A minibinder against a transcriptional regulator

Target, a transcriptional regulator: MSNAAQNPLRLHPAPESATVELLYRIFGDVLIPLEKVREQYFRNLNEQSFVTEINSGRIQLPITTLDTSRKALKYAHIRHVASLIDIRAYKADEDMQRQQDGQRQTAPTPLTTVTTNQRQP

Starting minibinder, 71 residues: SDIRLEIFAEYRARMRERLKAASADDALKVQEEVMKEFEEALKSRGIDPAKETDLFMALIQDFVREYRALS

Predicted complex (target, then binder):
Amino acid sequence: MSNAAQNPLRLHPAPESATVELLYRIFGDVLIPLEKVREQYFRNLNEQSFVTEINSGRIQLPITTLDTSRKALKYAHIRHVASLIDIRAYKADEDMQRQQDGQRQTAPTPLTTVTTNQRQP
Amino acid sequence: SDIRLEIFAEYRARMRERLKAASADDALKVQEEVMKEFEEALKSRGIDPAKETDLFMALIQDFVREYRALS
Repeated sequence: MSNAAQNPLRLHPAPESATVELLYRIFGDVLIPLEKVREQYFRNLNEQSFVTEINSGRIQLPITTLDTSRKALKYAHIRHVASLIDIRAYKADEDMQRQQDGQRQTAPTPLTTVTTNQRQP
Repeated sequence: SDIRLEIFAEYRARMRERLKAASADDALKVQEEVMKEFEEALKSRGIDPAKETDLFMALIQDFVREYRALS
């Protein structure tokens, strides 16, 4: 059921080809062991936290197993990993841009630093 | 406050500078080193890296764009 075919997520846009190509160069496979994904790109999370974030849905990464055993290795499809990276990076970029745009009424200069310094009061 | 974003901007710039000097073969090592250094910089300022997944993803995507230009 869950791994018979890719279940497209409603919020799963096609990743950039450059991201997929990089991941394939690094991992050499379209199904990537989940711990290798963590070691490479989610080192900010320990093993337990990574799994918790995935299970809660805070990290939207579909997981595939190749059999039903309790000890079955968990995998992620390369395109899902690539899409996750691209989506979260865009979210971070949007948040930073929104912060700057929210300040454009008071600090519109292109030389303004990223600090949230206000002019007065 | 904004210290996370200042650290991020600094390490993004460091990554870009190191990539200018790196071959395509060394670029993957640069990415790994900078990500580790960024994690340590956050910790040194009392910032929990576990809460900054989006900034790590942004650093990775920035690397993807620079790496594509090298290869």

The site on the target has three parts. One helix presents A18, T19, L22, R25 and I26. A second stretch runs from Q40 and Y41 into a loop bearing F42, R43 and N44. A long helix supplies I85 through Q99, mixing nonpolar and charged side chains. The starting binder meets this surface mainly through its third helix.

All structures and outcomes here are computed, and none is measured by experiment. Each variant is built on the incumbent, the best design so far, and compared with it. Changes always name binder residues.

The first variant is A50W+F56Q, in helix 3. Binder A50 grazes target N44 and L45, while binder F56 rests against N44. Where these changes are made, predicted affinity falls steeply. No reliable pose emerges, so new contacts are unknown. Losing the aromatic surface at 56 or adding bulk beside the loop could be responsible.

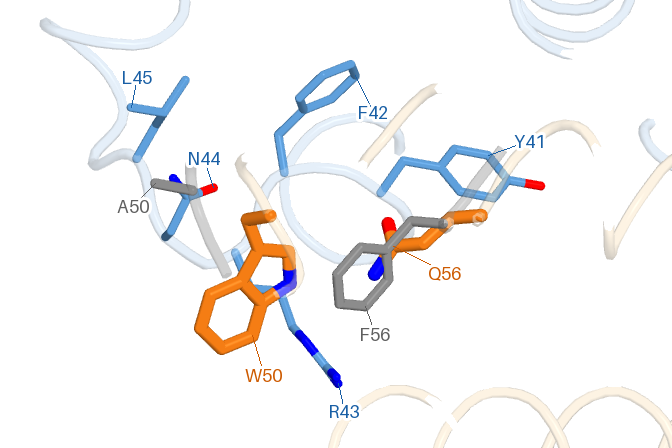
A50W+F56Q beside target residues Y41 to L45, with old side chains gray, new ones orange and the target's blue. The close-ups each come from a single predicted structure, whose polar contacts are dashed; the description keeps to bonds found in a majority of the models.

In E52Y+Q61H, binder E52 starts at the fringe of target N44, and binder Q61 hydrogen-bonds to target D86 while touching A89 and Y90. According to the prediction, this variant binds worse than the incumbent. Its placement is uncertain, but histidine may be unable to reproduce the reach and bonding geometry of glutamine.

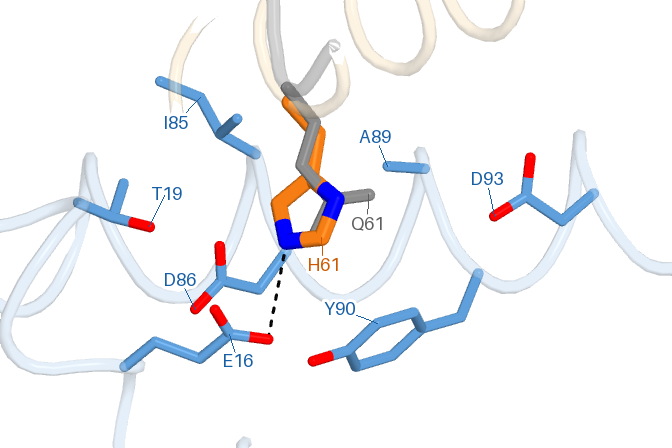
Q61H with target D86, A89, Y90 and their neighbors.

E52K+F63L reverses the charge of that same peripheral glutamate and replaces binder F63, which lies against target L22. The pair is likely a major setback. The binder cannot be placed with confidence. Leucine may cover L22 less well than a ring does, although the charge reversal could also matter.

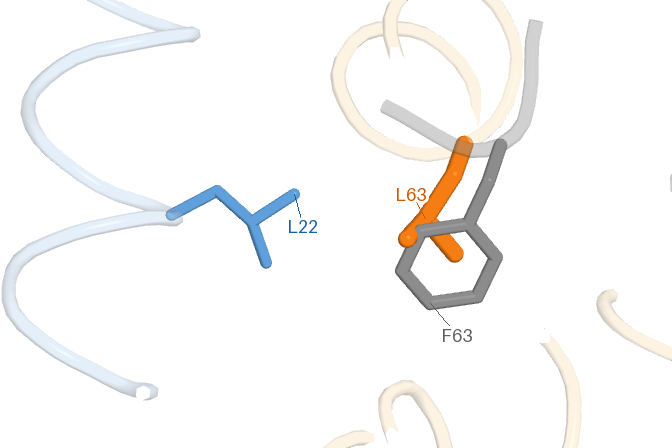
F63L beside target L22.

L5Y+Y67F alters both ends of the interface. Binder L5, in helix 1, touches target M96 and Q99; binder Y67, in helix 3, touches target L22 and R25 and hydrogen-bonds to the latter. Against the incumbent, predicted binding is much stronger, and both changes are carried forward. Each new ring keeps its predecessor's packing partners, though the hydrogen bond is gone. Binder D54 now also reaches target A92, and binder L55 target M96. A closer fit along the long helix may explain the gain, but neither change can be credited alone.

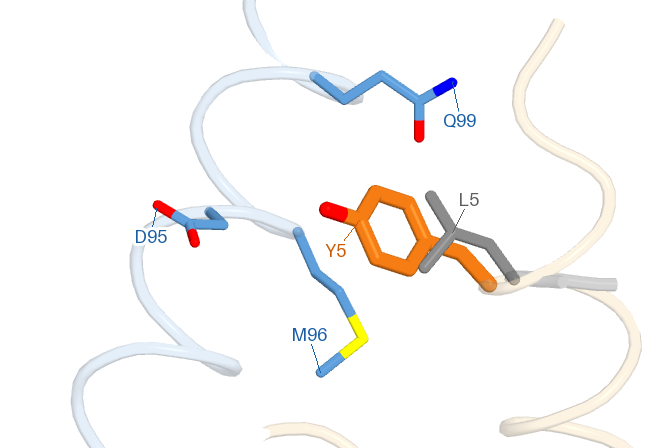
L5Y with target D95, M96 and Q99.

E52N+I60W changes binder E52, near target N44, and binder I60, which sits on target Y41 and I85. The computed outcome is a greatly destabilized complex. No dependable pose is found. Tryptophan is plausibly too large for the space that isoleucine fills in the middle of the interface.

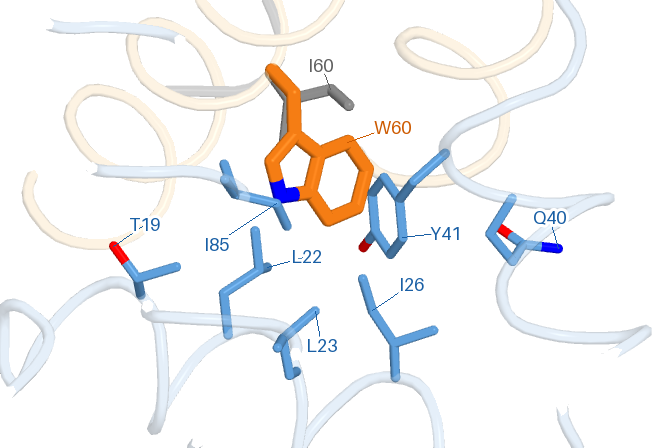
I60W laid onto the earlier design's pose, among target residues including L22, Y41 and I85.

Q61A+V64F replaces the glutamine bonded to target D86 and the valine that touches target A18, T19 and L22. With these changes, modelled affinity drops sharply. Binder A61 retains only target A89, while binder F64 reaches target T19, L22, L23, I26, Y41 and I85. Elsewhere, binder D54 and L55 lose packing on the long helix. The ring may wedge the surfaces apart, or the missing hydrogen bond may outweigh what it adds.

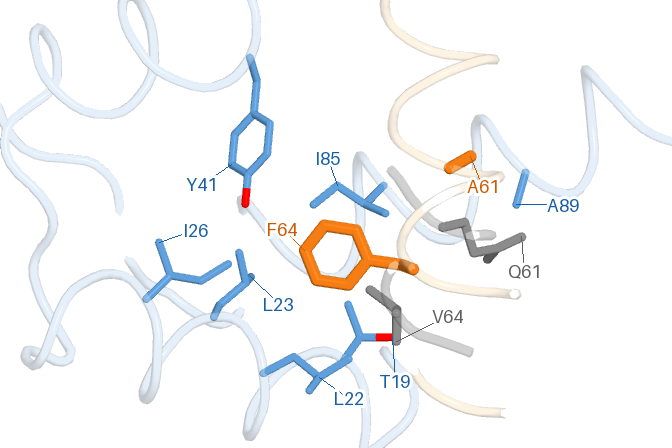
Q61A+V64F with target T19, L22, Y41, I85 and A89 among the surrounding residues.

In P49K+L55I, binder P49 initially touches target N44 and makes a backbone hydrogen bond with it, and binder L55 contacts target M96. The variant is predicted to bind far worse than the incumbent. Its pose is unresolved. Proline may shape the start of helix 3, and beta-branched isoleucine generally suits a helix less well than leucine.

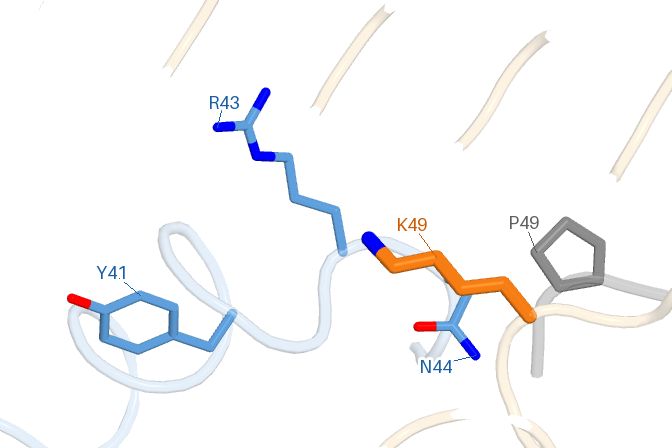
P49K near target Y41, R43 and N44.

D2E+F67L lengthens a binder loop residue that skims target Q99 and replaces the ring lying on target L22 and R25. This is likely a setback. Binder E2 remains marginal, whereas binder L67 loses R25 and only brushes L22. The lost packing seems the likelier cause, since a flat ring suits the long side chain of arginine.

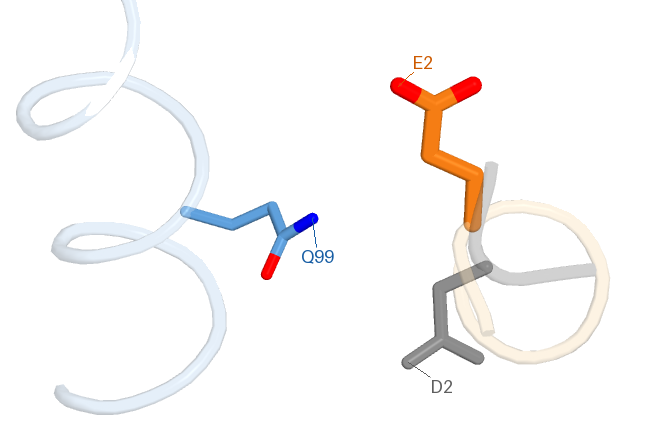
D2E beside target Q99.

A24G+F63M involves binder A24, in helix 2 without lasting target contact, and binder F63, on target L22. Relative to the incumbent, expected binding is much weaker. No trustworthy pose results. Flexible methionine may be a poor substitute for the ring, and glycine may loosen helix 2.

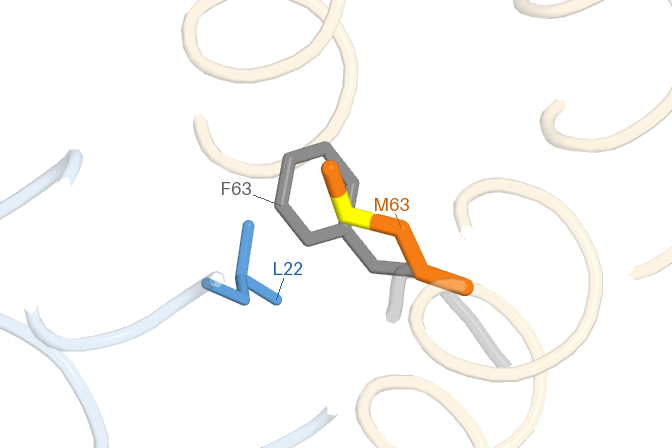
F63M beside target L22.

L55F+F56P changes neighbors in helix 3 that touch target M96 and N44, respectively. In the model, the pair strongly destabilizes the complex. Binder F55 moves to target A92, and binder P56 makes no steady contact. Some contacts form elsewhere, but others with target Y41, N44 and A89 disappear. Proline lacks the backbone hydrogen that a helix needs and probably distorts this one.

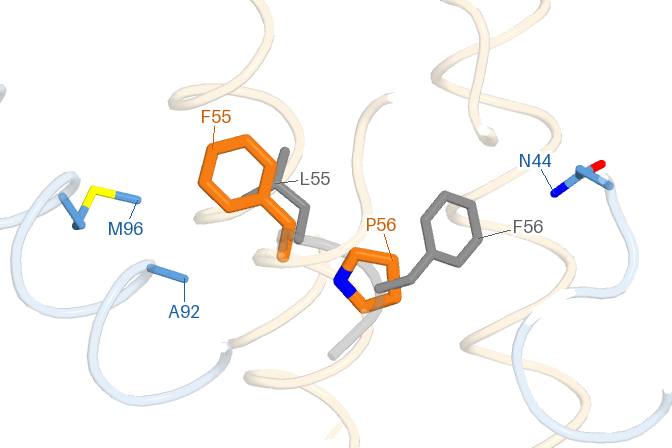
L55F+F56P with target N44, A92 and M96.

R65V+F67A replaces binder R65, in glancing contact with target E16 and Y90, and binder F67, on target L22 and R25. Where both are changed, predicted affinity plunges. The binder has no well-defined placement. Alanine presumably leaves the L22 and R25 surface uncovered, and valine may also weaken the helix.

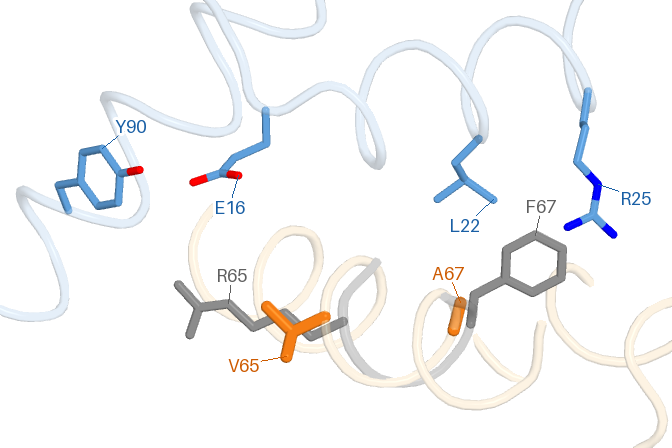
R65V+F67A with target E16, L22, R25 and Y90.

E33R+Q61A pairs a helix 2 position that has no steady target contact with the glutamine bonded to target D86. According to the prediction, the variant binds far worse than the incumbent. Binder R33 stays out of contact, and binder A61 again keeps only target A89. Other packing on target A89, A92 and M96 is lost, despite new polar contacts with Q40 and D93. This suggests that Q61 helps seat helix 3, though an effect of the charge reversal is not excluded.

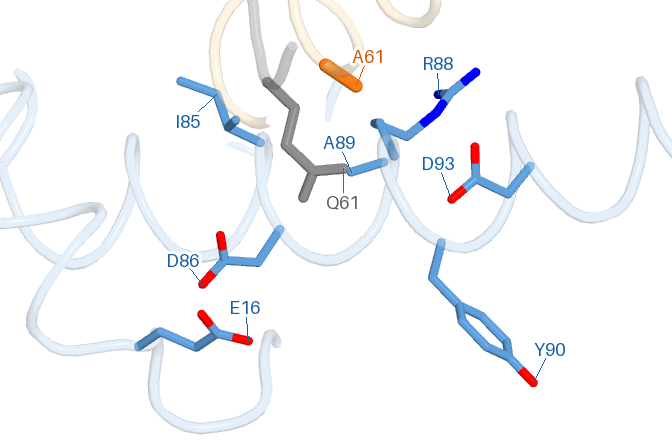
Q61A among target residues including D86, A89 and Y90.

In Y5F+T53Y, binder Y5 begins on target M96 and Q99, and binder T53 touches target F42 and R88 while hydrogen-bonding to N44. The pair is likely a large step backward. Binder F5 keeps its partners and adds target D95. Binder Y53 adds target I59 but loses the bond to N44, which binder F56 also leaves. Crowding at the loop is a plausible cause, although the lost hydroxyl at position 5 may contribute.

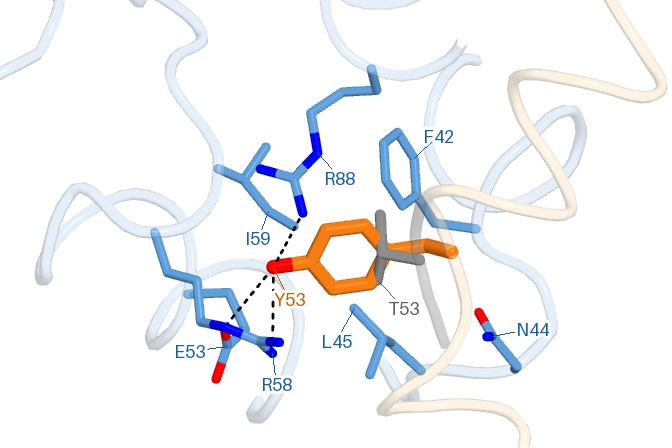
T53Y with target F42, N44, I59, R88 and nearby residues.

F8Y+E32N changes binder F8, in helix 1 against target M96, and binder E32, in helix 2 and hydrogen-bonded to target Q40. Compared with the incumbent, predicted binding is stronger, and this variant takes its place. The new residues make the same contacts as the old, so the contacts do not explain the gain.

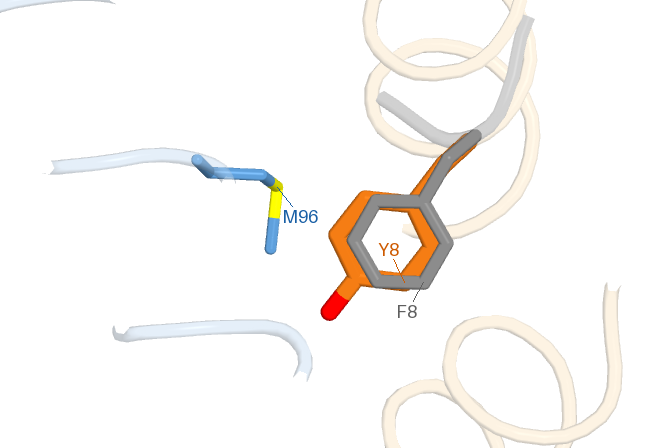
F8Y beside target M96.

Q31M+V64F replaces binder Q31, hydrogen-bonded to target Y41, and binder V64, on target A18, T19 and L22. The predicted outcome is a much less stable complex, with no reliable pose. Methionine cannot replace the amide's hydrogen bond, and phenylalanine may be too bulky at 64.

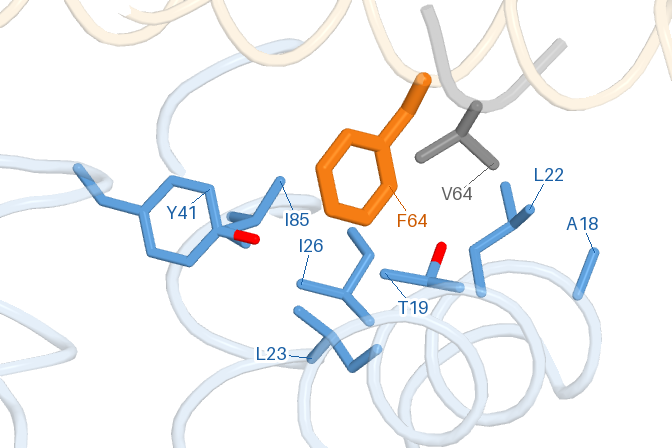
V64F among target residues including A18, T19, L22 and Y41.

A58D+I60V puts a charge where the binder touches target A89 and shortens the side chain on target Y41 and I85. Once these changes are made, computed affinity falls a long way. Binder D58 forms a salt bridge with target R88, and binder V60 keeps both partners. However, the pose shifts, and binder D54 loses its salt bridge to target K91 and its packing on A92. The new ion pair may pull the helix out of register, or valine may underfill its space.

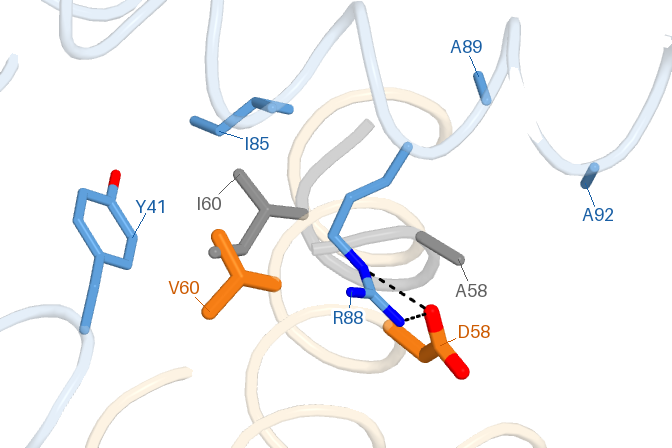
A58D+I60V with target Y41, I85, R88, A89 and A92.

A58L+V64S enlarges that same alanine on target A89 and shrinks the valine on target A18, T19 and L22. The variant is predicted to bind better than the incumbent and succeeds it. Binder L58 spans target A89, A92 and D93, while binder S64 keeps A18 and L22. Binder Q61 gains a hydrogen bond to target E16, and binder R68 bonds to target S17, although hydrogen bonds to target N44 and the K91 salt bridge are lost. Leucine may fill spare room while serine lets the end of helix 3 settle closer; their contributions cannot be separated.

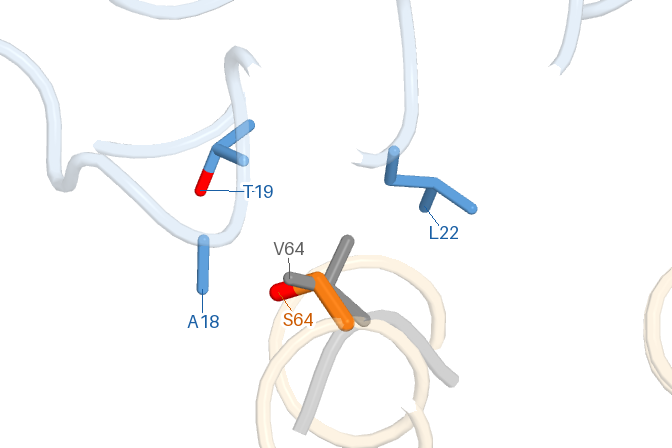
V64S with target A18, T19 and L22.

In L28F+R65Y, binder L28 starts on target I26, and binder R65 by now forms a salt bridge with target E16. The pair is likely a setback. Binder F28 extends to target L22 and R25, and binder Y65 hydrogen-bonds to target E16 and touches A18. Yet binder Q61 loses its bond to E16, and binder R68 its bond to the backbone of target S17. The added packing apparently does not repay the lost salt bridge and disturbed polar network.

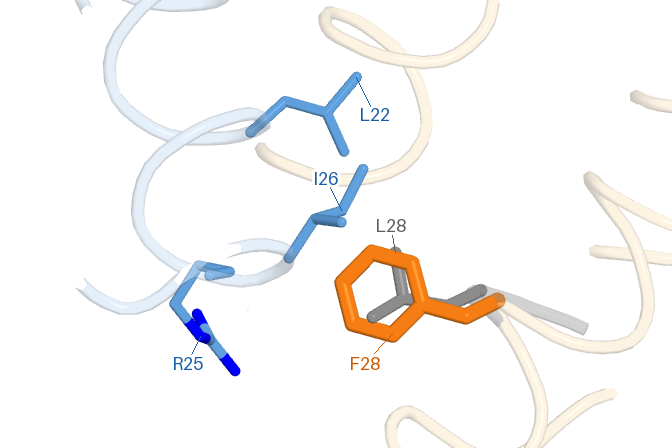
L28F with target L22, R25 and I26.

D25E+S64F changes binder D25, which has no lasting target contact, and binder S64, on target A18 and L22. Versus the incumbent, modelled binding is far weaker. Binder E25 remains out of contact. Binder F64 again reaches toward target L23, Y41 and I85, while contacts with target R88, A89 and E16 are lost elsewhere. Hydrogen bonds form with target Q40 and N44, but the ring probably displaces helix 3.

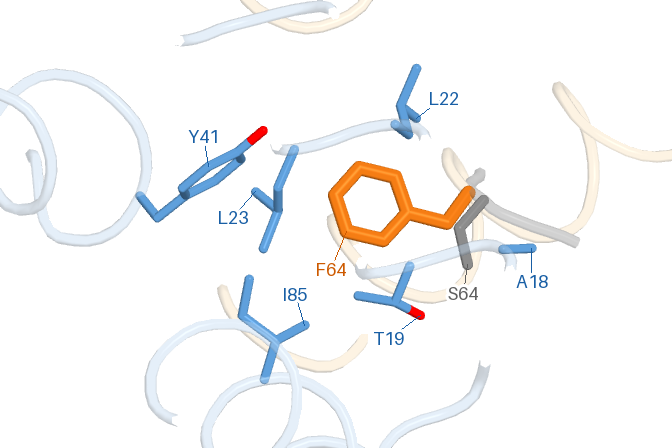
S64F with target A18, T19, L22, L23, Y41 and I85.

The best design overall carries L5Y+F8Y+E32N+A58L+V64S+Y67F. It is predicted to bind far better than the start, with a confidently modelled interface.

Final sequence: SDIRYEIYAEYRARMRERLKAASADDALKVQNEVMKEFEEALKSRGIDPAKETDLFMLLIQDFSREFRALS

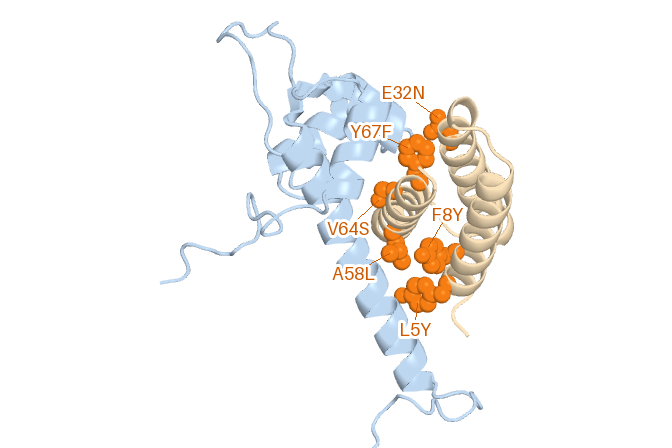
The final complex, with the target pale blue, the binder pale orange and the side chains that differ from the start as orange spheres.

The predictions favor an intact third helix with side chains sized to the surface beneath it. At its center, binder M57, L58 and I60 provide medium-sized nonpolar groups for target Y41, F42, I85, A89 and A92, while binder position 64 is best kept small. Aromatic rings are favored at binder 63 and 67, over target L22 and R25, and tyrosines at binder 5 and 8, around target M96. Polar contacts frame this core: binder Q61 with target D86 and E16, binder D54 with target R88, binder R65 and R68 with target E16, S17 and E21, and binder N32 with target Q40.

The predictions disfavor large rings at binder 53, 60 and 64, nonaromatic residues at 63 and 67, alanine or histidine at 61, aspartate at 58, and new proline or glycine within the helices. Because the changes come in pairs, each of these preferences is an inference. Added contacts at one position tend to be favored only when helix 3 stays seated along the target's long helix.